# Mutating a minibinder against 4-(cytidine 5'-diphospho)-2-C-methyl-D-erythritol kinase

The target is 4-(cytidine 5'-diphospho)-2-C-methyl-D-erythritol kinase from Paenibacillus darwinianus.

Target sequence: MRVYEKAPAKINLLLDVLHKRNDGFHEVEMIMTMVDLADRLTMEELPRDTIIISSQAGYIPLDEKNLAFQAARLIKDRYDVRKGVYIHLDKHIPVAAGLAGGSSDAAAALRGLNRLWGLNISKEELARLGAELGSDVPFCVTGGTAVARGRGEWLEP

Starting binder sequence: MTEIERITAKIEALLKEFEKYEGNPRMRKLIKIIELKYKLYKKLSEKYEGDENMQNFVREQLNATAELAKAVLKEQ

Co-folded model of the target and the binder:
């Protein structure tokens, strides 16, 4: 069995530069939204209880440092899944701050593993799991458009 | 209305149209948003000259915008 998921990039659109905070940074207000530039994930079950990541991209980690790997491990631990998975990352989102490529890959892995293993996890539960992986992952699970404040570190839908 | 506010309003309008489109028309809207982001952050850099934290923020945003632009052009 094979499952496919898109991992679209996130972009930030500045709305306003607000007051300068006591720490020397300006408060900013941004809109975040998902765009059509996307990584593509292919996930296949393995009979051995292992997680294997592959990619055409030579610049990303393929081990525990990869957020898609972390998503698979989180699902396996939380839902007691003893089956393995092979995840291929077809990378199109460049490594750059603010595009959330790794976070979007993690969100896609959560969605894809949910389908691959028939876990029937709600989108809200997937987003909560995503929060354990990174601050951008819940937004990437949910999608759509949201407002962020601070230095772009917070989600406020 | 400041020039920064004018550019952000144009970006917001494009975002609403962006929601209506798929495929190549949507990608063309994204390219326009990228162009406006460059313009916006150049203006922001000028307005906040001497503010190192804001210059770092702008630099990060421009780097991300440049990488996004490069990736989008490869998809074309």
């Amino acid at each position: 069995m094979r499952v496919y998921e898109k991992a679209p990039a996130k972009i930030n659109l500045l709305l306003d530069v607000l007051h300068k905070r006591n720490d020397g940074f300006h408060e900013v207000e941004m809109i975040m939204t998902m765009v059509d530039l996307a990584d593509r994930l292919t996930m296949e079950e393995l009979p051995r209880d292992t997680i294997i990541i592959s990619s055409q991209a030579g610049y990303i980690p393929l081990d525990e440092k990869n957020l898609a790997f972390q998503a698979a491990r989180l699902i396996k631990d939380r839902y007691d899944v003893r089956k393995g998975v092979y995840i291929h990352l077809d990378k199109h989102i460049p490594v750059a701050a603010g595009l959330a490529g790794g976070s979007s890959d993690a969100a896609a892995a959560l969605r894809g593993l949910n389908r691959l293993w028939g876990l029937n996890i709600s989108k809200e539960e997937l987003a909560r799991l995503g929060a354990e992986l990174g601050s951008d992952v819940p937004f990437c699970v949910t999608g759509g458009t949201a407002v962020a404040r601070g230095r772009g570190e917070w989600l406020e839908p | 209305m400041t020039e920064i506010e004018r550019i952000t309003a144009k970006i917001e309008a494009l975002l609403k149209e962006f929601e209506k489109y798929e495929g190549n028309p949507r990608m063309r809207k994204l390219i326009k948003i990228i162009e406006l982001k460059y313009k916006l952050y150049k203006k922001l850099s000028e307005k906040y000259e001497g503010d190192e934290n804001m210059q770092n923020f702008v630099r990060e945003q421009l780097n991300a915008t440049a990488e996004l632009a490069k990736a989008v052009l490869k998809e074309q």

All structures and binding effects here are predictions, not measurements, and they may be mistaken.

## N53→H

This variant scores below the starting design, which remains the parent. On the binder's third helix, N53 hydrogen-bonds to the backbone of target G24 and lies against target F25. Histidine touches both residues but loses the bond, probably because its ring cannot place a donor where the small amide does.

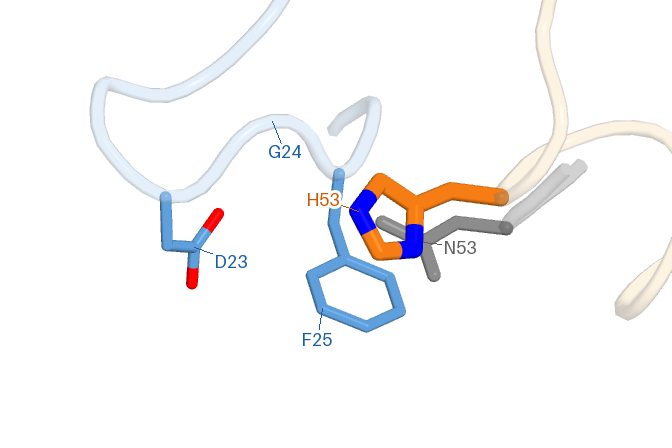
N53→H beside target D23, G24 and F25, with the old side chain in gray, the new one in orange and target residues in blue. In every panel, a dashed line is a polar contact in that particular model; the discussion ignores those that don't recur across predictions.

## N53→I

Predicted binding is sharply reduced, and the parent is kept. Isoleucine cannot be placed reliably, so its contacts are unknown. A branched hydrocarbon has no way to replace asparagine's bond to target G24, though that loss alone may not explain so large a drop.

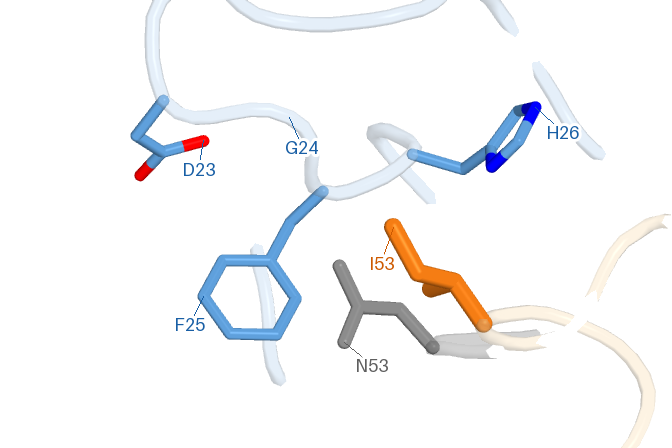
N53→I with target D23, G24, F25 and H26.

## L40→Q

The modelled interface improves, and this variant becomes the parent. On the binder's second helix, L40 offers only nonpolar contact to target L14. Glutamine preserves that contact and adds a hydrogen bond to the same residue's backbone. The likely lesson is that a hydrophobic strand residue also presents polar backbone groups, and a long amide can use both features.

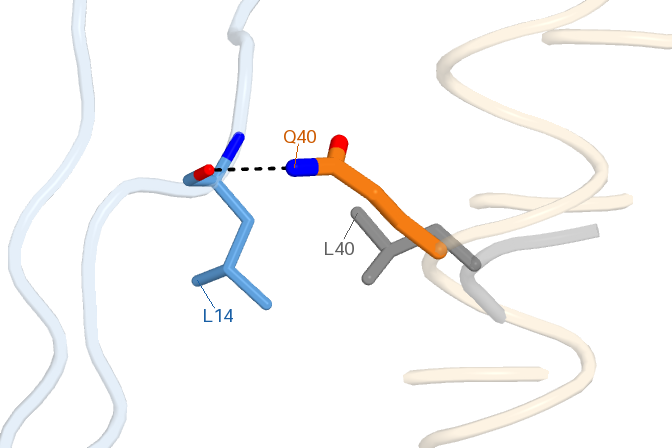
L40→Q next to target L14.

## I31→K/K37→A/A66→L

Together these mutations are computed to be favorable, and all three are carried forward. Binder positions 31 and 66 make no lasting target contact before or after. On the second helix, K37 bonds to the backbone of target N12 and touches target L13, whereas alanine only grazes target I11 and L13.

Binder Y41 now bonds to that N12 backbone, binder Q61 also bonds to N12, and binder I33 meets target V35. Binder E75 loses contact with target L37. Removing the lysine may make room for other partners of N12, but no single mutation can be credited.

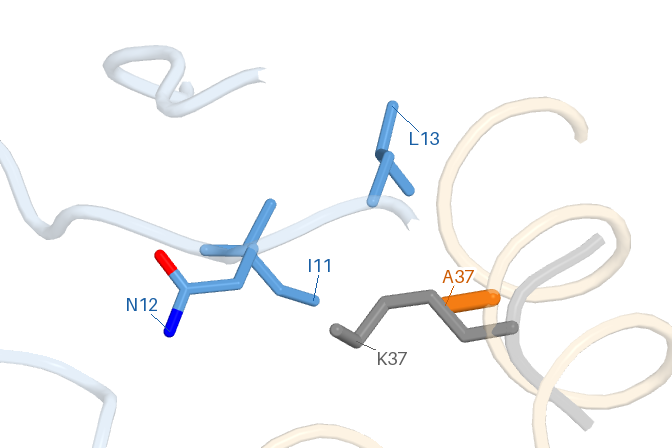
K37→A near target I11, N12 and L13.

## E75→A

This mutation is predicted to be neutral and is not adopted. Near the end of the binder's third helix, E75 hydrogen-bonds to target H92, while alanine makes no persistent contact. Binder L36 and V72 also lose touch with target L13 and L37, respectively. The bond appears dispensable, perhaps because water competes well for polar groups at the edge of an interface.

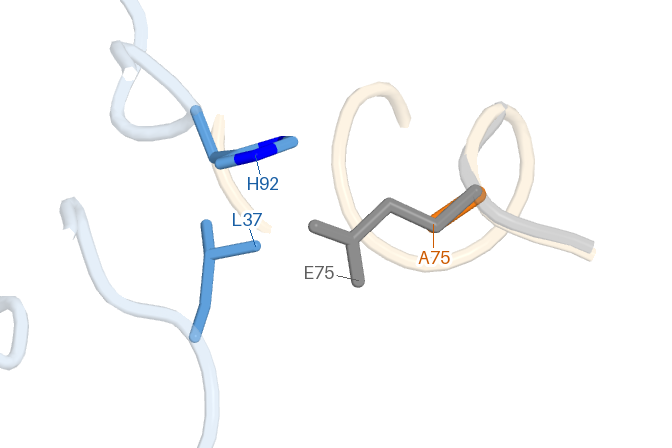
E75→A with target L37 and H92.

## A37→I/A64→N/V72→A

The modelled interface deteriorates, so the parent stands. Binder I37 makes firmer contact with target L13 than alanine does. On the third helix, however, A64 sits against target G98 and L99, and asparagine retains only G98. Shortening binder V72 leaves it hardly reaching target L37.

Binder Y41 and Q61 lose their bonds to target N12, and binder E60 leaves target A97, although binder E75 gains packing against target H92. Renewed crowding near N12 is plausible, but the three effects cannot be separated.

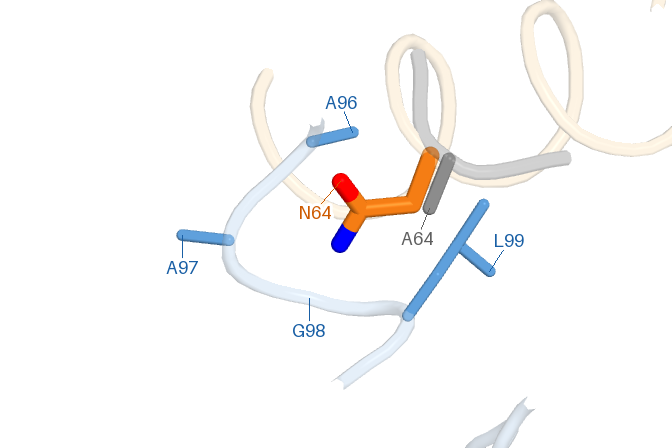
A64→N beside target A96, A97, G98 and L99.

## N53→E

Predicted binding is essentially unchanged, and the binder keeps N53. Glutamate gives up the bond to target G24, stays against target F25 and forms a salt bridge with target R151. Binder F57 also reaches R151, while binder D51 loses its bond to target H26. Given the histidine and isoleucine results, this position seems to need a polar partner, with the salt bridge compensating for the backbone bond.

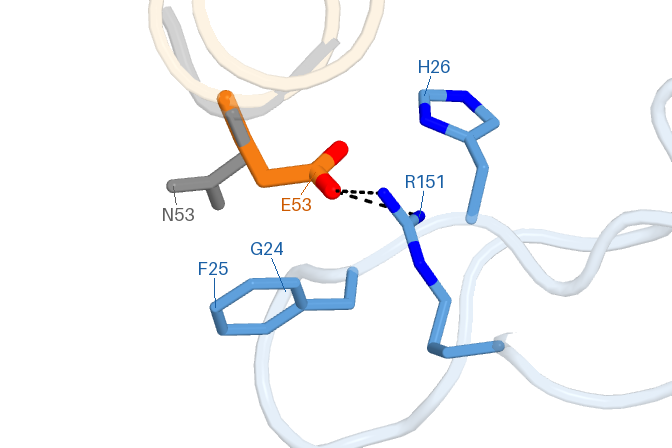
N53→E among target G24, F25, H26 and R151.

## F57→Y

The variant scores level with the parent and is set aside. On the binder's third helix, F57 rests against target M30 and G152. Tyrosine only brushes target N12 and M30, and its hydroxyl gains no bond. New contact between binder M54 and target V17 may offset the looser fit.

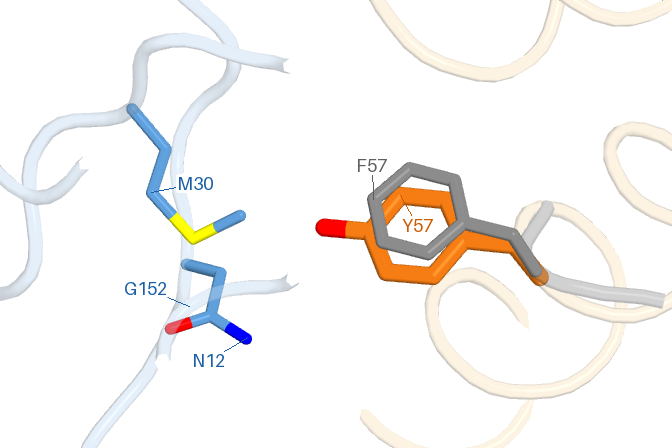
F57→Y with target N12, M30 and G152.

## K10→E

This charge reversal is predicted to be beneficial and joins the parent. Neither residue at this position on the binder's first helix makes sustained contact with the target. Elsewhere, binder L68 gains contact with target L99, binder E67 moves from target A96 to A97, and binder E60 leaves A97. The contacts do not directly explain the gain, which may reflect altered charge balance within the binder.

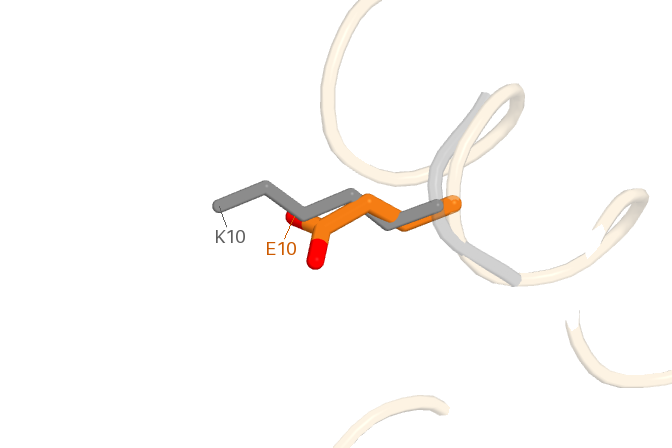
K10→E, with no target residue close enough to be drawn.

## Y41→F

The change is computed to be neutral, and tyrosine stays. Y41, on the binder's second helix, bonds to the backbone of target N12 and touches target L14. Without the hydroxyl, phenylalanine loses the bond but nestles against target N12, L13, L14 and M30. Broader packing apparently makes up the difference.

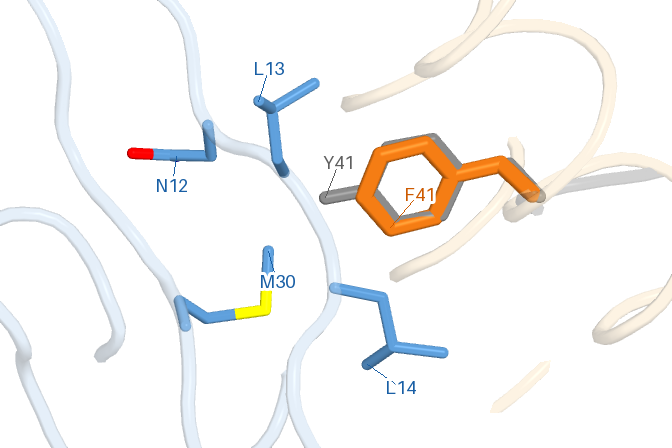
Y41→F against target N12, L13, L14 and M30.

## Y48→G

This variant scores far below the parent and is discarded. From the loop between the binder's second and third helices, Y48 covers target V17 and H26. Glycine holds neither, and the binder shifts on the target.

Binder Q40 trades its backbone bond from target L14 to L15, binder I33 moves from target V35 to I11, and binder Y41 loses its bond to target N12. A new salt bridge between binder K43 and target D16 does not rescue the design. The ring probably anchors the binder, and glycine may also loosen the loop.

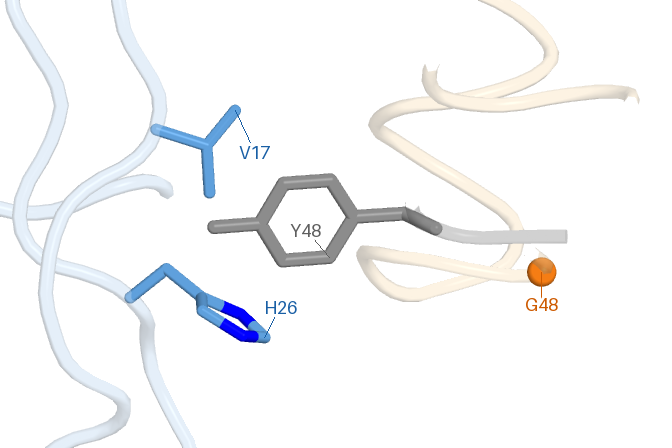
Y48→G beside target V17 and H26.

## L44→K

Predicted binding stays about the same, so the parent is retained. Like leucine, lysine at this second-helix position lies against target L14 and V17, presumably using the hydrocarbon part of its side chain. Binder M54 gains contact with V17, while binder Q40 loses both its bond and its packing with L14. A similar outcome can thus conceal an exchange of interactions.

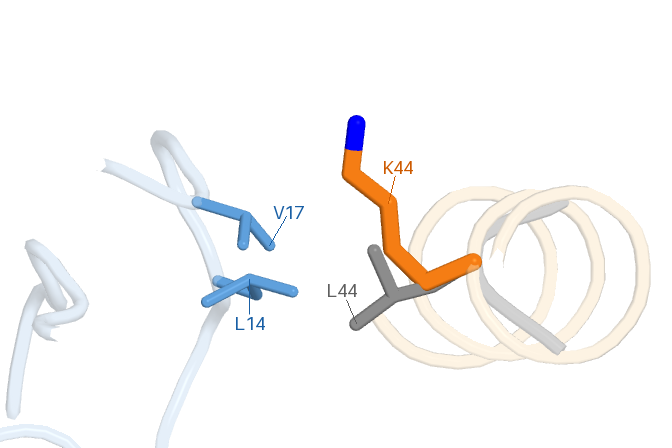
L44→K with target L14 and V17.

## R26→L/L30→M/D51→E

The combination is predicted to be deleterious and is dropped. On the binder's second helix, R26 forms a salt bridge and a backbone hydrogen bond with target D36, whereas leucine only touches it. Methionine at binder position 30 contacts target V35 and D36 more fully than leucine does. In the binder's loop, D51→E exchanges a salt bridge with target K20 for a hydrogen bond to target H26.

Binder E75 also gains packing with target L37 and H92, while binder V72 leaves L37. The lost charge pairs are a reasonable explanation, though none of these mutations is tested alone.

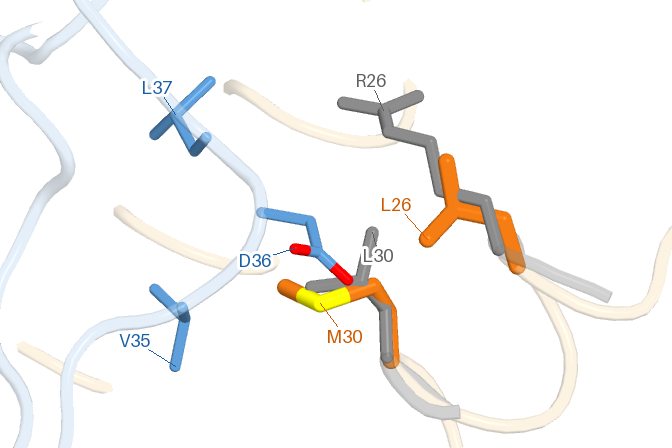
R26→L/L30→M near target V35, D36 and L37.

## E75→D

The modelled interface neither improves nor deteriorates appreciably, and E75 remains. The shorter aspartate still hydrogen-bonds to target H92 and also lies against it. As with alanine, side-chain reach seems to matter little here.

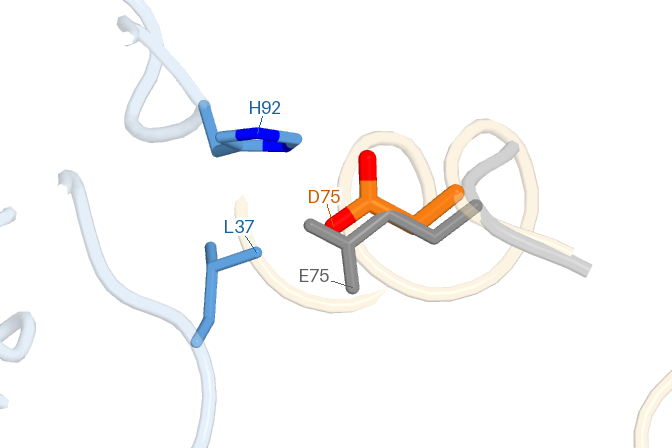
E75→D with target L37 and H92.

## E75→F

Phenylalanine scores about the same as the parent and is not taken up. It replaces the hydrogen bond to target H92 with packing against that residue. Small, acidic and aromatic side chains all fare alike, suggesting that this position contributes little.

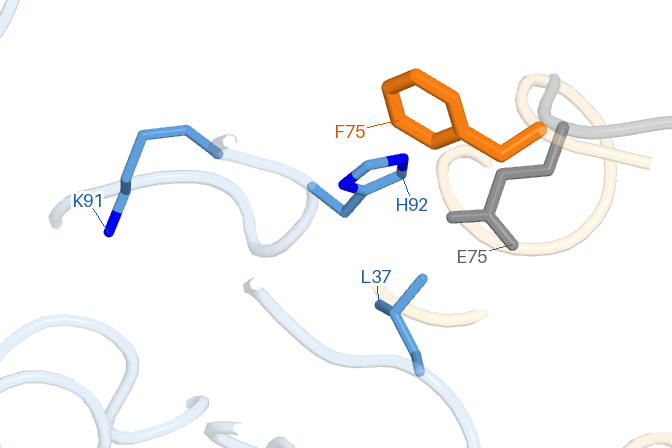
E75→F near target L37, K91 and H92.

## L68→I

This mutation is computed to be unfavorable, and leucine is kept. On the binder's third helix, L68 fits among target V35, L37 and L99. Isoleucine retains L99 and reaches target I11, but loses V35 and L37. Binder A64 leaves target G98, binder E67 slips from target A97 to A96, and binder I33 gains target I11. Because the two side chains are isomers, shape is the likely cause: branching nearer the backbone seems to suit this patch less well.

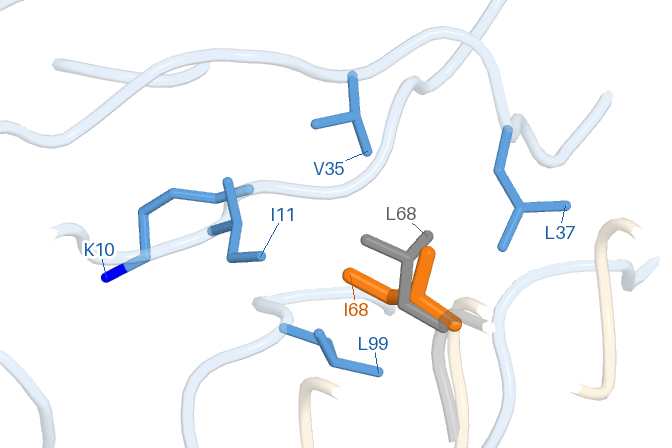
L68→I among target K10, I11, V35, L37 and L99.

## The resulting design

The best design carries K10→E/I31→K/K37→A/L40→Q/A66→L. It scores far above the start, and its interface is predicted with confidence.

Final binder sequence: MTEIERITAEIEALLKEFEKYEGNPRMRKLKKIIELAYKQYKKLSEKYEGDENMQNFVREQLNATLELAKAVLKEQ

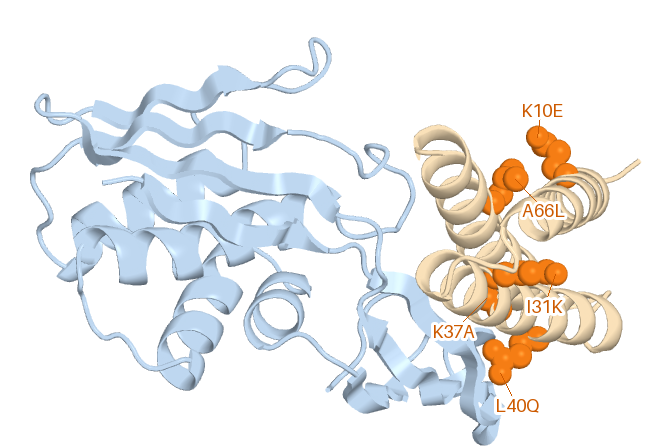
The whole final complex, with the target in pale blue, the binder in pale orange and side chains that differ from the start as orange spheres.

## What the target wants from a binder

The predictions favor hydrogen bonds to the target's strand backbone, supported by well-fitted packing. At binder position 40, glutamine serves both purposes against target L14. At binder 53, they favor asparagine for target G24, or equally glutamate for target R151. Binder Y48 appears to be an anchor over target V17 and H26, and binder 68 prefers leucine for the patch formed by target V35, L37 and L99.

Evidence from combined mutations is less certain. It supports keeping binder R26 and D51 paired with target D36 and K20, alanine at binder 37 and 64, and valine at binder 72. Binder positions 41 and 57 accept either phenylalanine or tyrosine, 44 accepts leucine or lysine, and 75 tolerates every replacement tried. Away from the interface, glutamate is favored over lysine at binder 10.

The changes to avoid, according to the predictions, are glycine at binder 48, isoleucine or histidine at 53, and isoleucine at 68. Giving up both salt bridges for more nonpolar contact also looks unpromising.